Scientist: The target is an HRDC domain-containing protein from Bacteroidota.

Target sequence: MKIKHFQLRLANDCLQADEDNLNEFLKTVVVEKTIQQLVMVGQTPYWSVLVFYNVVTSFGKHKQEKTAIDISSFTKDEKARYEALRTWRSESARQQALPGYILASNAELATIARLNPTSVEELQTVKGMGEKKISKYGEEIIYLLNADNTNVL

Starting minibinder: RNLRRNFDLGDDDFDYDEFERFLRRQFRRYAREFYGVDEDAELELYFERRNGRDYLVVRFIDSDGNVLEIYLDKEDLREAVRYYREERRR

Structure prediction before any mutation:
Amino acid sequence: MKIKHFQLRLANDCLQADEDNLNEFLKTVVVEKTIQQLVMVGQTPYWSVLVFYNVVTSFGKHKQEKTAIDISSFTKDEKARYEALRTWRSESARQQALPGYILASNAELATIARLNPTSVEELQTVKGMGEKKISKYGEEIIYLLNADNTNVL
Amino acid sequence: RNLRRNFDLGDDDFDYDEFERFLRRQFRRYAREFYGVDEDAELELYFERRNGRDYLVVRFIDSDGNVLEIYLDKEDLREAVRYYREERRR
Repeated sequence: MKIKHFQLRLANDCLQADEDNLNEFLKTVVVEKTIQQLVMVGQTPYWSVLVFYNVVTSFGKHKQEKTAIDISSFTKDEKARYEALRTWRSESARQQALPGYILASNAELATIARLNPTSVEELQTVKGMGEKKISKYGEEIIYLLNADNTNVL
Repeated sequence: RNLRRNFDLGDDDFDYDEFERFLRRQFRRYAREFYGVDEDAELELYFERRNGRDYLVVRFIDSDGNVLEIYLDKEDLREAVRYYREERRR
């Protein structure tokens, strides 16, 4: 979860622009909560707004928002990556006699499928992918996702 | 209790308290190997709703206050129920 601060100036010429800026940002993220307070700096009032949010990882500009973990709205490519990751998890879990959700939850796989990481470093942004799992499986996951020889490194 | 109100994982006689204890044992069992977390770390289970979906969050908190969260959806939990039932059939 991240935090971003906004000021909404109450002057006639500024308010709409400041609101538009905030609204444009809100379109790109999933808002957890907001905290707002009217603040005076000298004689000038403004709204101080803290937005608590998560980043939306979307490859489609017109994805109906909030699709970072929502597999029902996956594109064809995202669904293909998700299914490949699920197959990998099932095989790996069976070989190690582990429950699948211990190896990786569906939420982790969905996030990886959406993110389409090209490096182990990008995997560090996935909730639930701790340093230990990345160390164990990170290169294998990256190899799986780049099996079509489009390796960017 | 919270599990029951947020997830329908079994029939009326499903023991949600025992299932929660099973989940805690499972995540502690794998804590060091898969999450790099010492077995004495604080472990919290709580419900969270995101994007219209219900998740059980497994949260590890170490003594330094570092947090690792694992999000389990209903399908993940149904898999866990299968393992729980296997353990119970002894």

Colleague: All structures and shifts in binding here are predictions, not measurements.

Scientist: If the binder gets F27Y+F34L+L68E, does binding suffer?

Colleague: No, predicted binding holds about steady, so the start remains the working design. On helix 2, Y27 keeps phenylalanine's contacts with target Y101 and I102. L34 gives up target L98 and Y137 but gains a backbone hydrogen bond to K133, perhaps compensating. On strand 3, E68 leaves target G128 and only grazes G130.

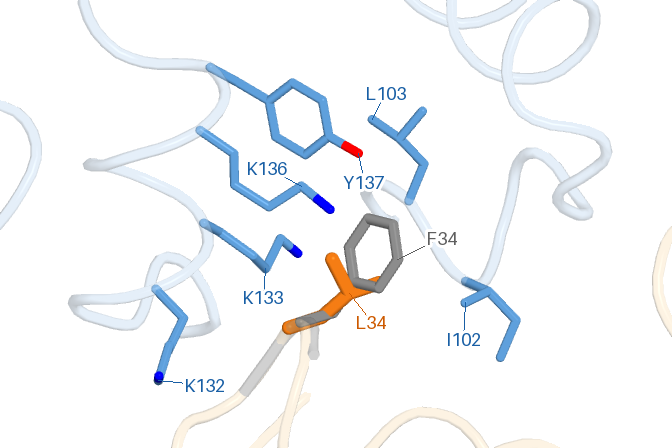
F34L near target I102, K133 and K136, with the old side chain gray, the new one orange and target residues blue. Here and below, any dashes link polar atoms that lie close in one sampled model; the text goes by what most predictions agree on, which may be fewer bonds.

Scientist: Explain what F27L+Y30E+F34Y does.

Colleague: It greatly impairs predicted binding, leaving no reliable pose. These helix 2 rings cover a nonpolar patch including target L98, P99 and I102, where a charged glutamate plausibly fits badly.

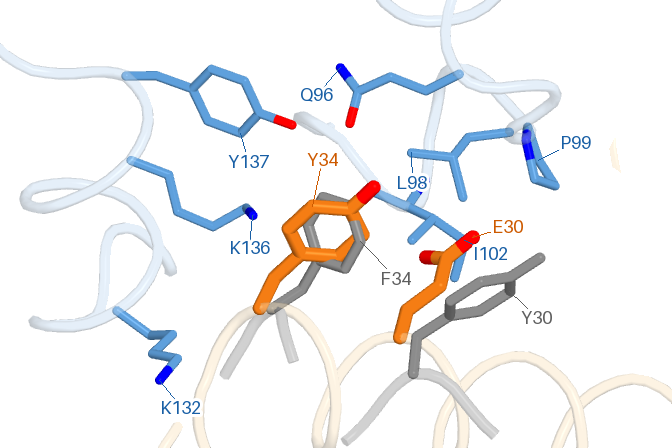
F34Y and Y30E on the earlier pose, near target L98, P99 and I102.

Scientist: Is binding lost with R50M+N51D+I70K?

Colleague: No, it's roughly preserved in the prediction, and the working design stays. Binder M50 and D51 newly reach target A68, the latter faintly. K70 replaces glancing contacts with a salt bridge to target E108 and a hydrogen bond to G128's backbone. But it nears the like-charged target K133, and binder F34 loses target I102 as the pose shifts, so the effects may cancel.

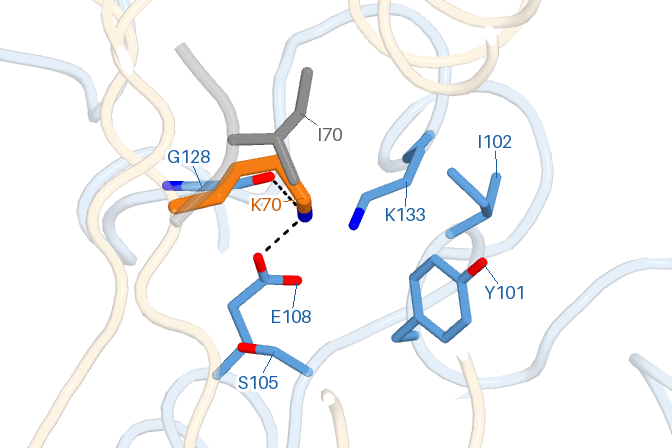
I70K near target E108, G128 and K133.

Scientist: Say whether Y30N+R50E+V67T hurts or helps.

Colleague: It helps predicted binding, and this becomes the working design. On strand 1, R50 had no stable contact, whereas E50 rests against target K66 and A68, and an acid may suit that lysine better. Binder N30 keeps only target I102, and position 67 stays out of contact. No single change can take the credit.

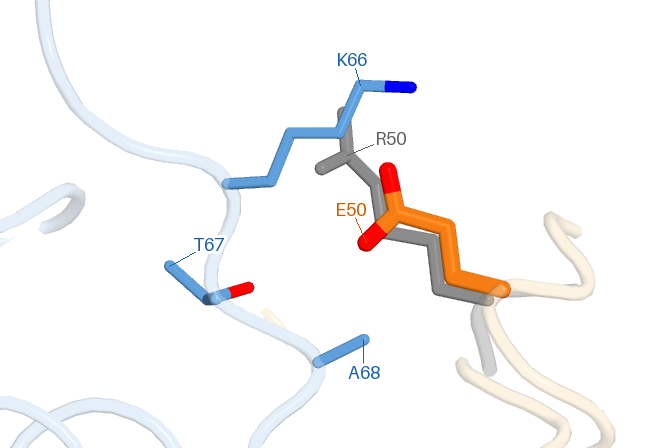
R50E beside target K66, T67 and A68.

Scientist: What does F22L+F27L+Y71M do?

Colleague: It sharply weakens predicted binding, and no convincing complex emerges. Binder F22 only brushes target Y101, but F27 lies against Y101 and I102, and Y71 against target K127. Both variants with F27L fare badly, hinting that this position wants a ring.

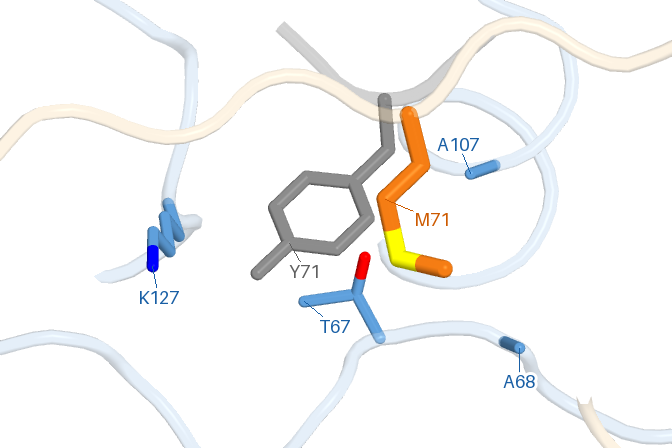
Y71M near target T67, A107 and K127.

Scientist: Would L68Y+D73E+A80L make binding suffer?

Colleague: Yes, severely, by prediction, and the pose becomes uncertain. Binder L68 meets target G128, D73 hydrogen-bonds to target N106, and A80 sits against target Y101. Each replacement is larger, so crowding is a possible cause.

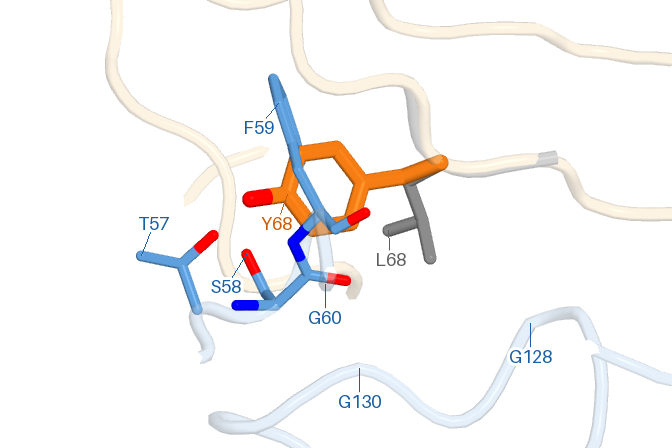
L68Y on the earlier pose, near target F59, G128 and G130.

Scientist: Explain the effect of N51F+F60W+E79P.

Colleague: It badly impairs modelled binding, with no trustworthy pose. Binder N51 and E79 hydrogen-bond to the backbones of target A68 and G100 respectively, which the new side chains cannot do. Proline may also distort helix 3. Binder F60 has no lasting target contact.

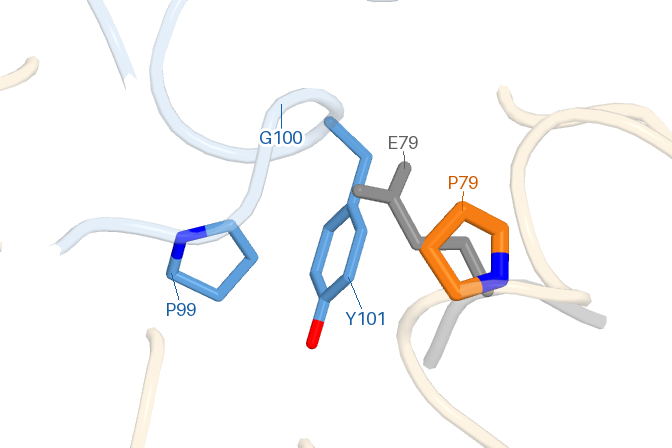
E79P on the earlier pose, beside target P99, G100 and Y101.

Scientist: Is binding lost with R53L+Y55M+Y83F?

Colleague: Yes, predicted binding declines. On strand 2, position 53 stays peripheral, and M55 only skims target A68, where tyrosine packed. On helix 3, F83 adds target L98 to P99. However, binder E69 loses its backbone hydrogen bond to target G128, and F34 loses target Y137, which may outweigh the new contacts.

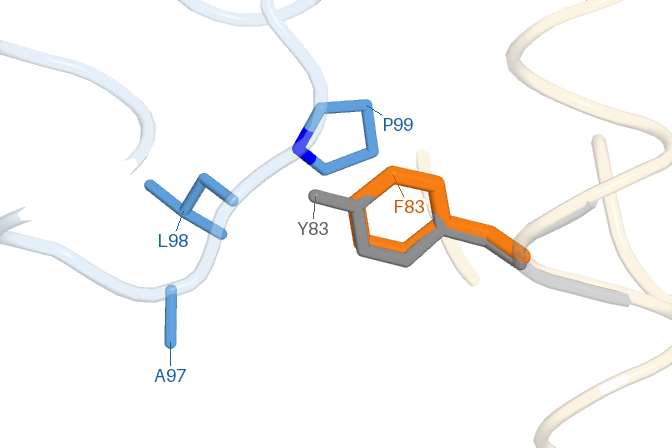
Y83F near target A97, L98 and P99.

Scientist: Does E50R+E79K+A80H hurt or help?

Colleague: It hurts predicted binding greatly, and no clear pose remains. Binder R50 puts positive charge back near target K66, though the start tolerated that. Likelier trouble lies at target G100 and Y101, where binder E79 reverses charge and A80 grows bulky.

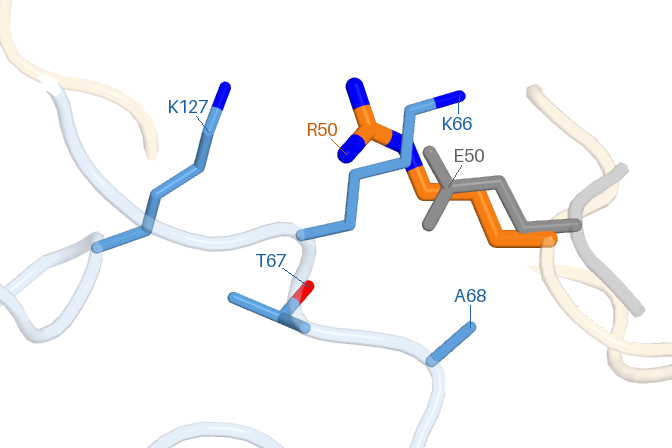
E50R on the earlier pose, near target K66, A68 and K127.

Scientist: What does L68V+E79D+Y83F do to binding?

Colleague: It weakens predicted binding and shifts the pose. Binder V68 lets go of target G128, and D79 loses the hydrogen bond to target G100, probably through shorter reach. F83 again gains target L98, while binder E69 and F34 lose the same contacts as in the other Y83F variant.

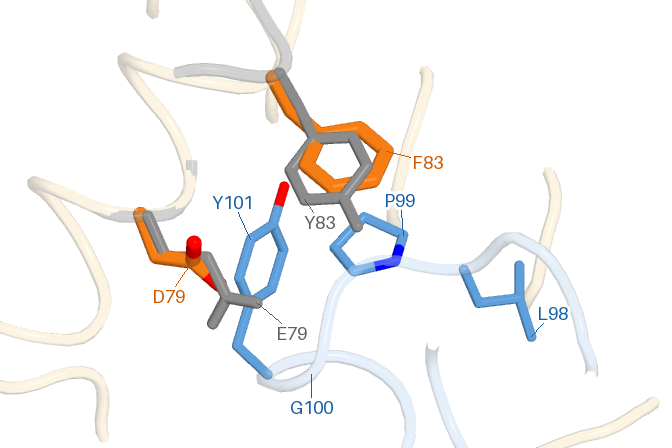
Y83F and E79D near target L98, P99, G100 and Y101.

Scientist: If L72I+E75D+Y83M is made, does binding suffer?

Colleague: Yes, predicted binding falls steeply, without a dependable pose. Binder L72 makes only light contact, but E75 forms a salt bridge with target R86 and a hydrogen bond with N106, which aspartate may be too short to keep. M83 also removes the ring from target P99.

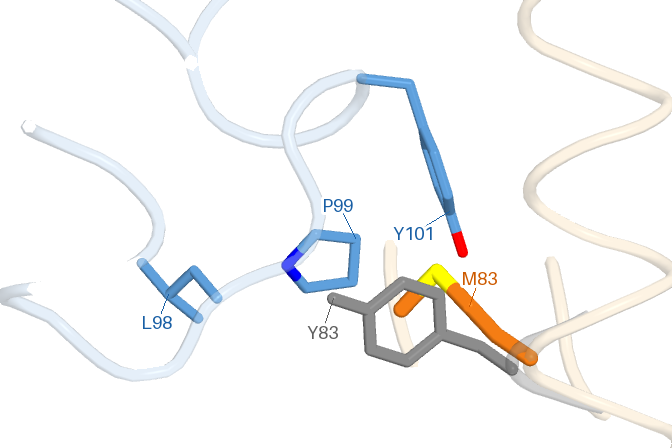
Y83M on the earlier pose, near target L98, P99 and Y101.

Scientist: Explain what N66Y+L68Q+D76Y does.

Colleague: It heavily impairs predicted binding and leaves the placement unresolved. Binder N66 is marginal and L68 touches target G128, but D76 pairs with target R89, bonds to N106's backbone and nestles against Y101 and S105. Swapping that compact acid for a large neutral ring is the main suspect.

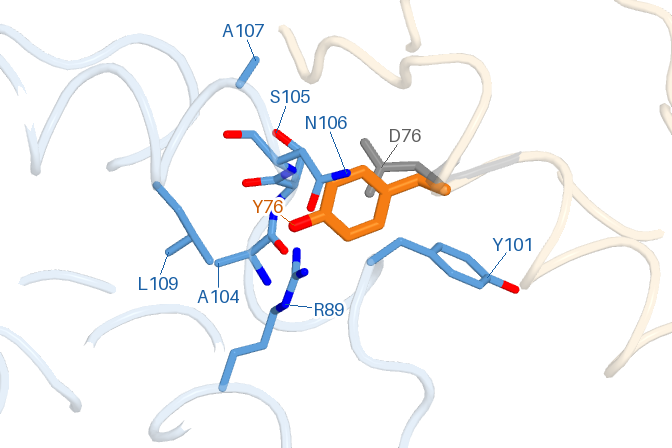
D76Y on the earlier pose, near target R89, Y101, S105 and N106.

Scientist: Is binding lost with N30L+Y55F+Y83F?

Colleague: Yes, predicted binding drops far, with no credible pose. The old contacts don't explain it: binder positions 30, 55 and 83 touch target I102, A68 and P99 respectively, all seemingly suited to nonpolar partners.

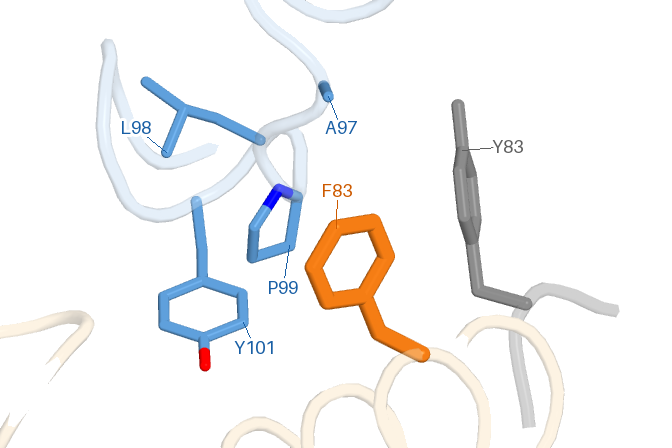
Y83F near target L98, P99 and Y101.

Scientist: Say whether E33Q+E79Q+A80S hurts or helps.

Colleague: It hurts considerably in the prediction, and the binder has no settled position. Binder E33 loosely meets target K132 and K136, while E79 and A80 adjoin target Y101. Losing negative charge, or placing a hydroxyl against that ring, could be responsible.

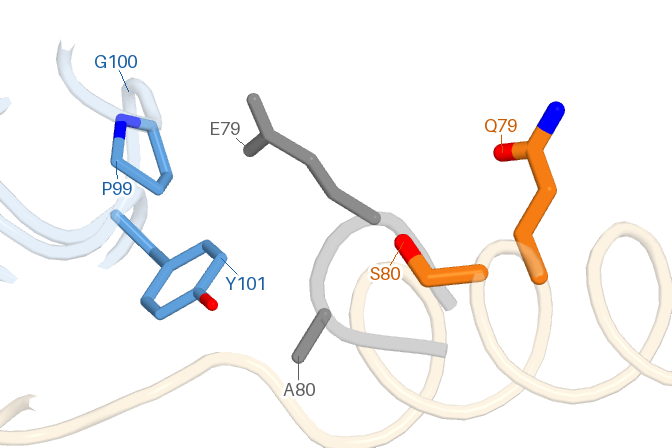
E79Q and A80S on the earlier pose, near target P99, G100 and Y101.

Scientist: What does N30L+Y55V+E75W do?

Colleague: It drastically weakens predicted binding, again without a reliable pose. Binder W75 cannot keep the salt bridge to target R86, and V55 offers target A68 less surface. L30, at the position facing target I102, now appears in two poor variants, though never alone.

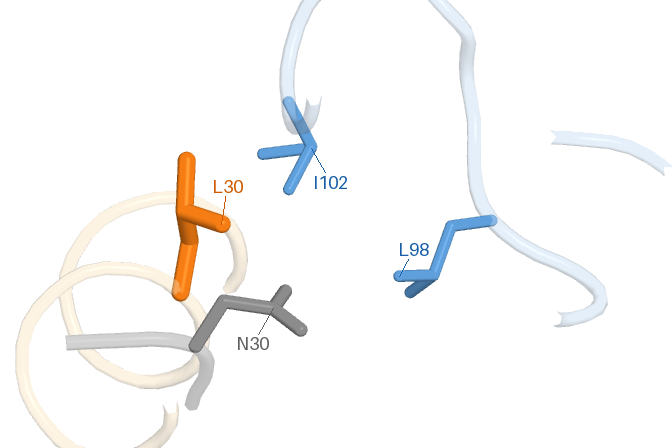
N30L on the earlier pose, near target L98 and I102.

Scientist: Would binding suffer with R53I+A80G+Y83W?

Colleague: No, predicted binding improves, making this the working design. Binder I53 settles on target A68, where arginine only grazed I69 and D70. W83 extends from target P99 across A97 and L98, plausibly thanks to its broad ring. G80 hardly meets target Y101, but binder L72 now packs there, and Q26 and E79 gain target P99, although F34 loses target Y137. Glycine may allow a closer approach, but the credit belongs to the combination.

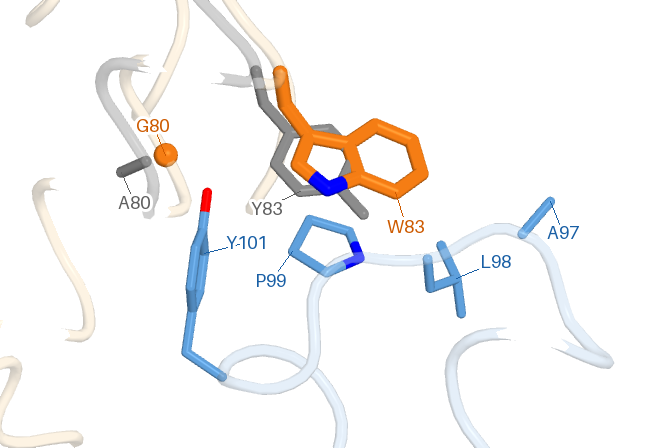
Y83W and A80G near target A97, L98, P99 and Y101.

Scientist: Which design is best overall?

Colleague: That one, carrying Y30N+R50E+V67T and R53I+A80G+Y83W. It is predicted to bind better than the start, and its modelled interface is confident.

Final sequence: RNLRRNFDLGDDDFDYDEFERFLRRQFRRNAREFYGVDEDAELELYFERENGIDYLVVRFIDSDGNTLEIYLDKEDLREGVRWYREERRR

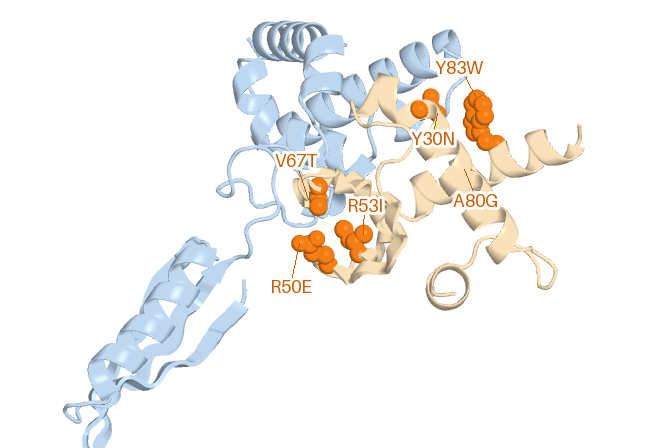
The final complex, with the target pale blue, the binder pale orange and side chains differing from the start as orange spheres.

Scientist: What does this target want from a binder?

Colleague: The predictions favor covering target A97 through I102 with rings at binder 27 and 83, and a large nonpolar side chain at 34. Position 80 seems best kept tiny and without a hydroxyl.

They also favor acids: binder E75 for target R86, D76 for R89, E33 for K136 and E69 for K127. Hydrogen bonds add to these, from binder Q26 to target Y101, D73 to N106, Y35 to I102's backbone, E79 to G100's, and Y71's backbone to S105. Binder E50, N51, I53 and Y55 gather around target A68.

They disfavor replacing binder E75, D76 or E79, enlarging 80, putting leucine at 27 or 30, and phenylalanine at 83. Since every change comes in a group, these single-position preferences remain inferences.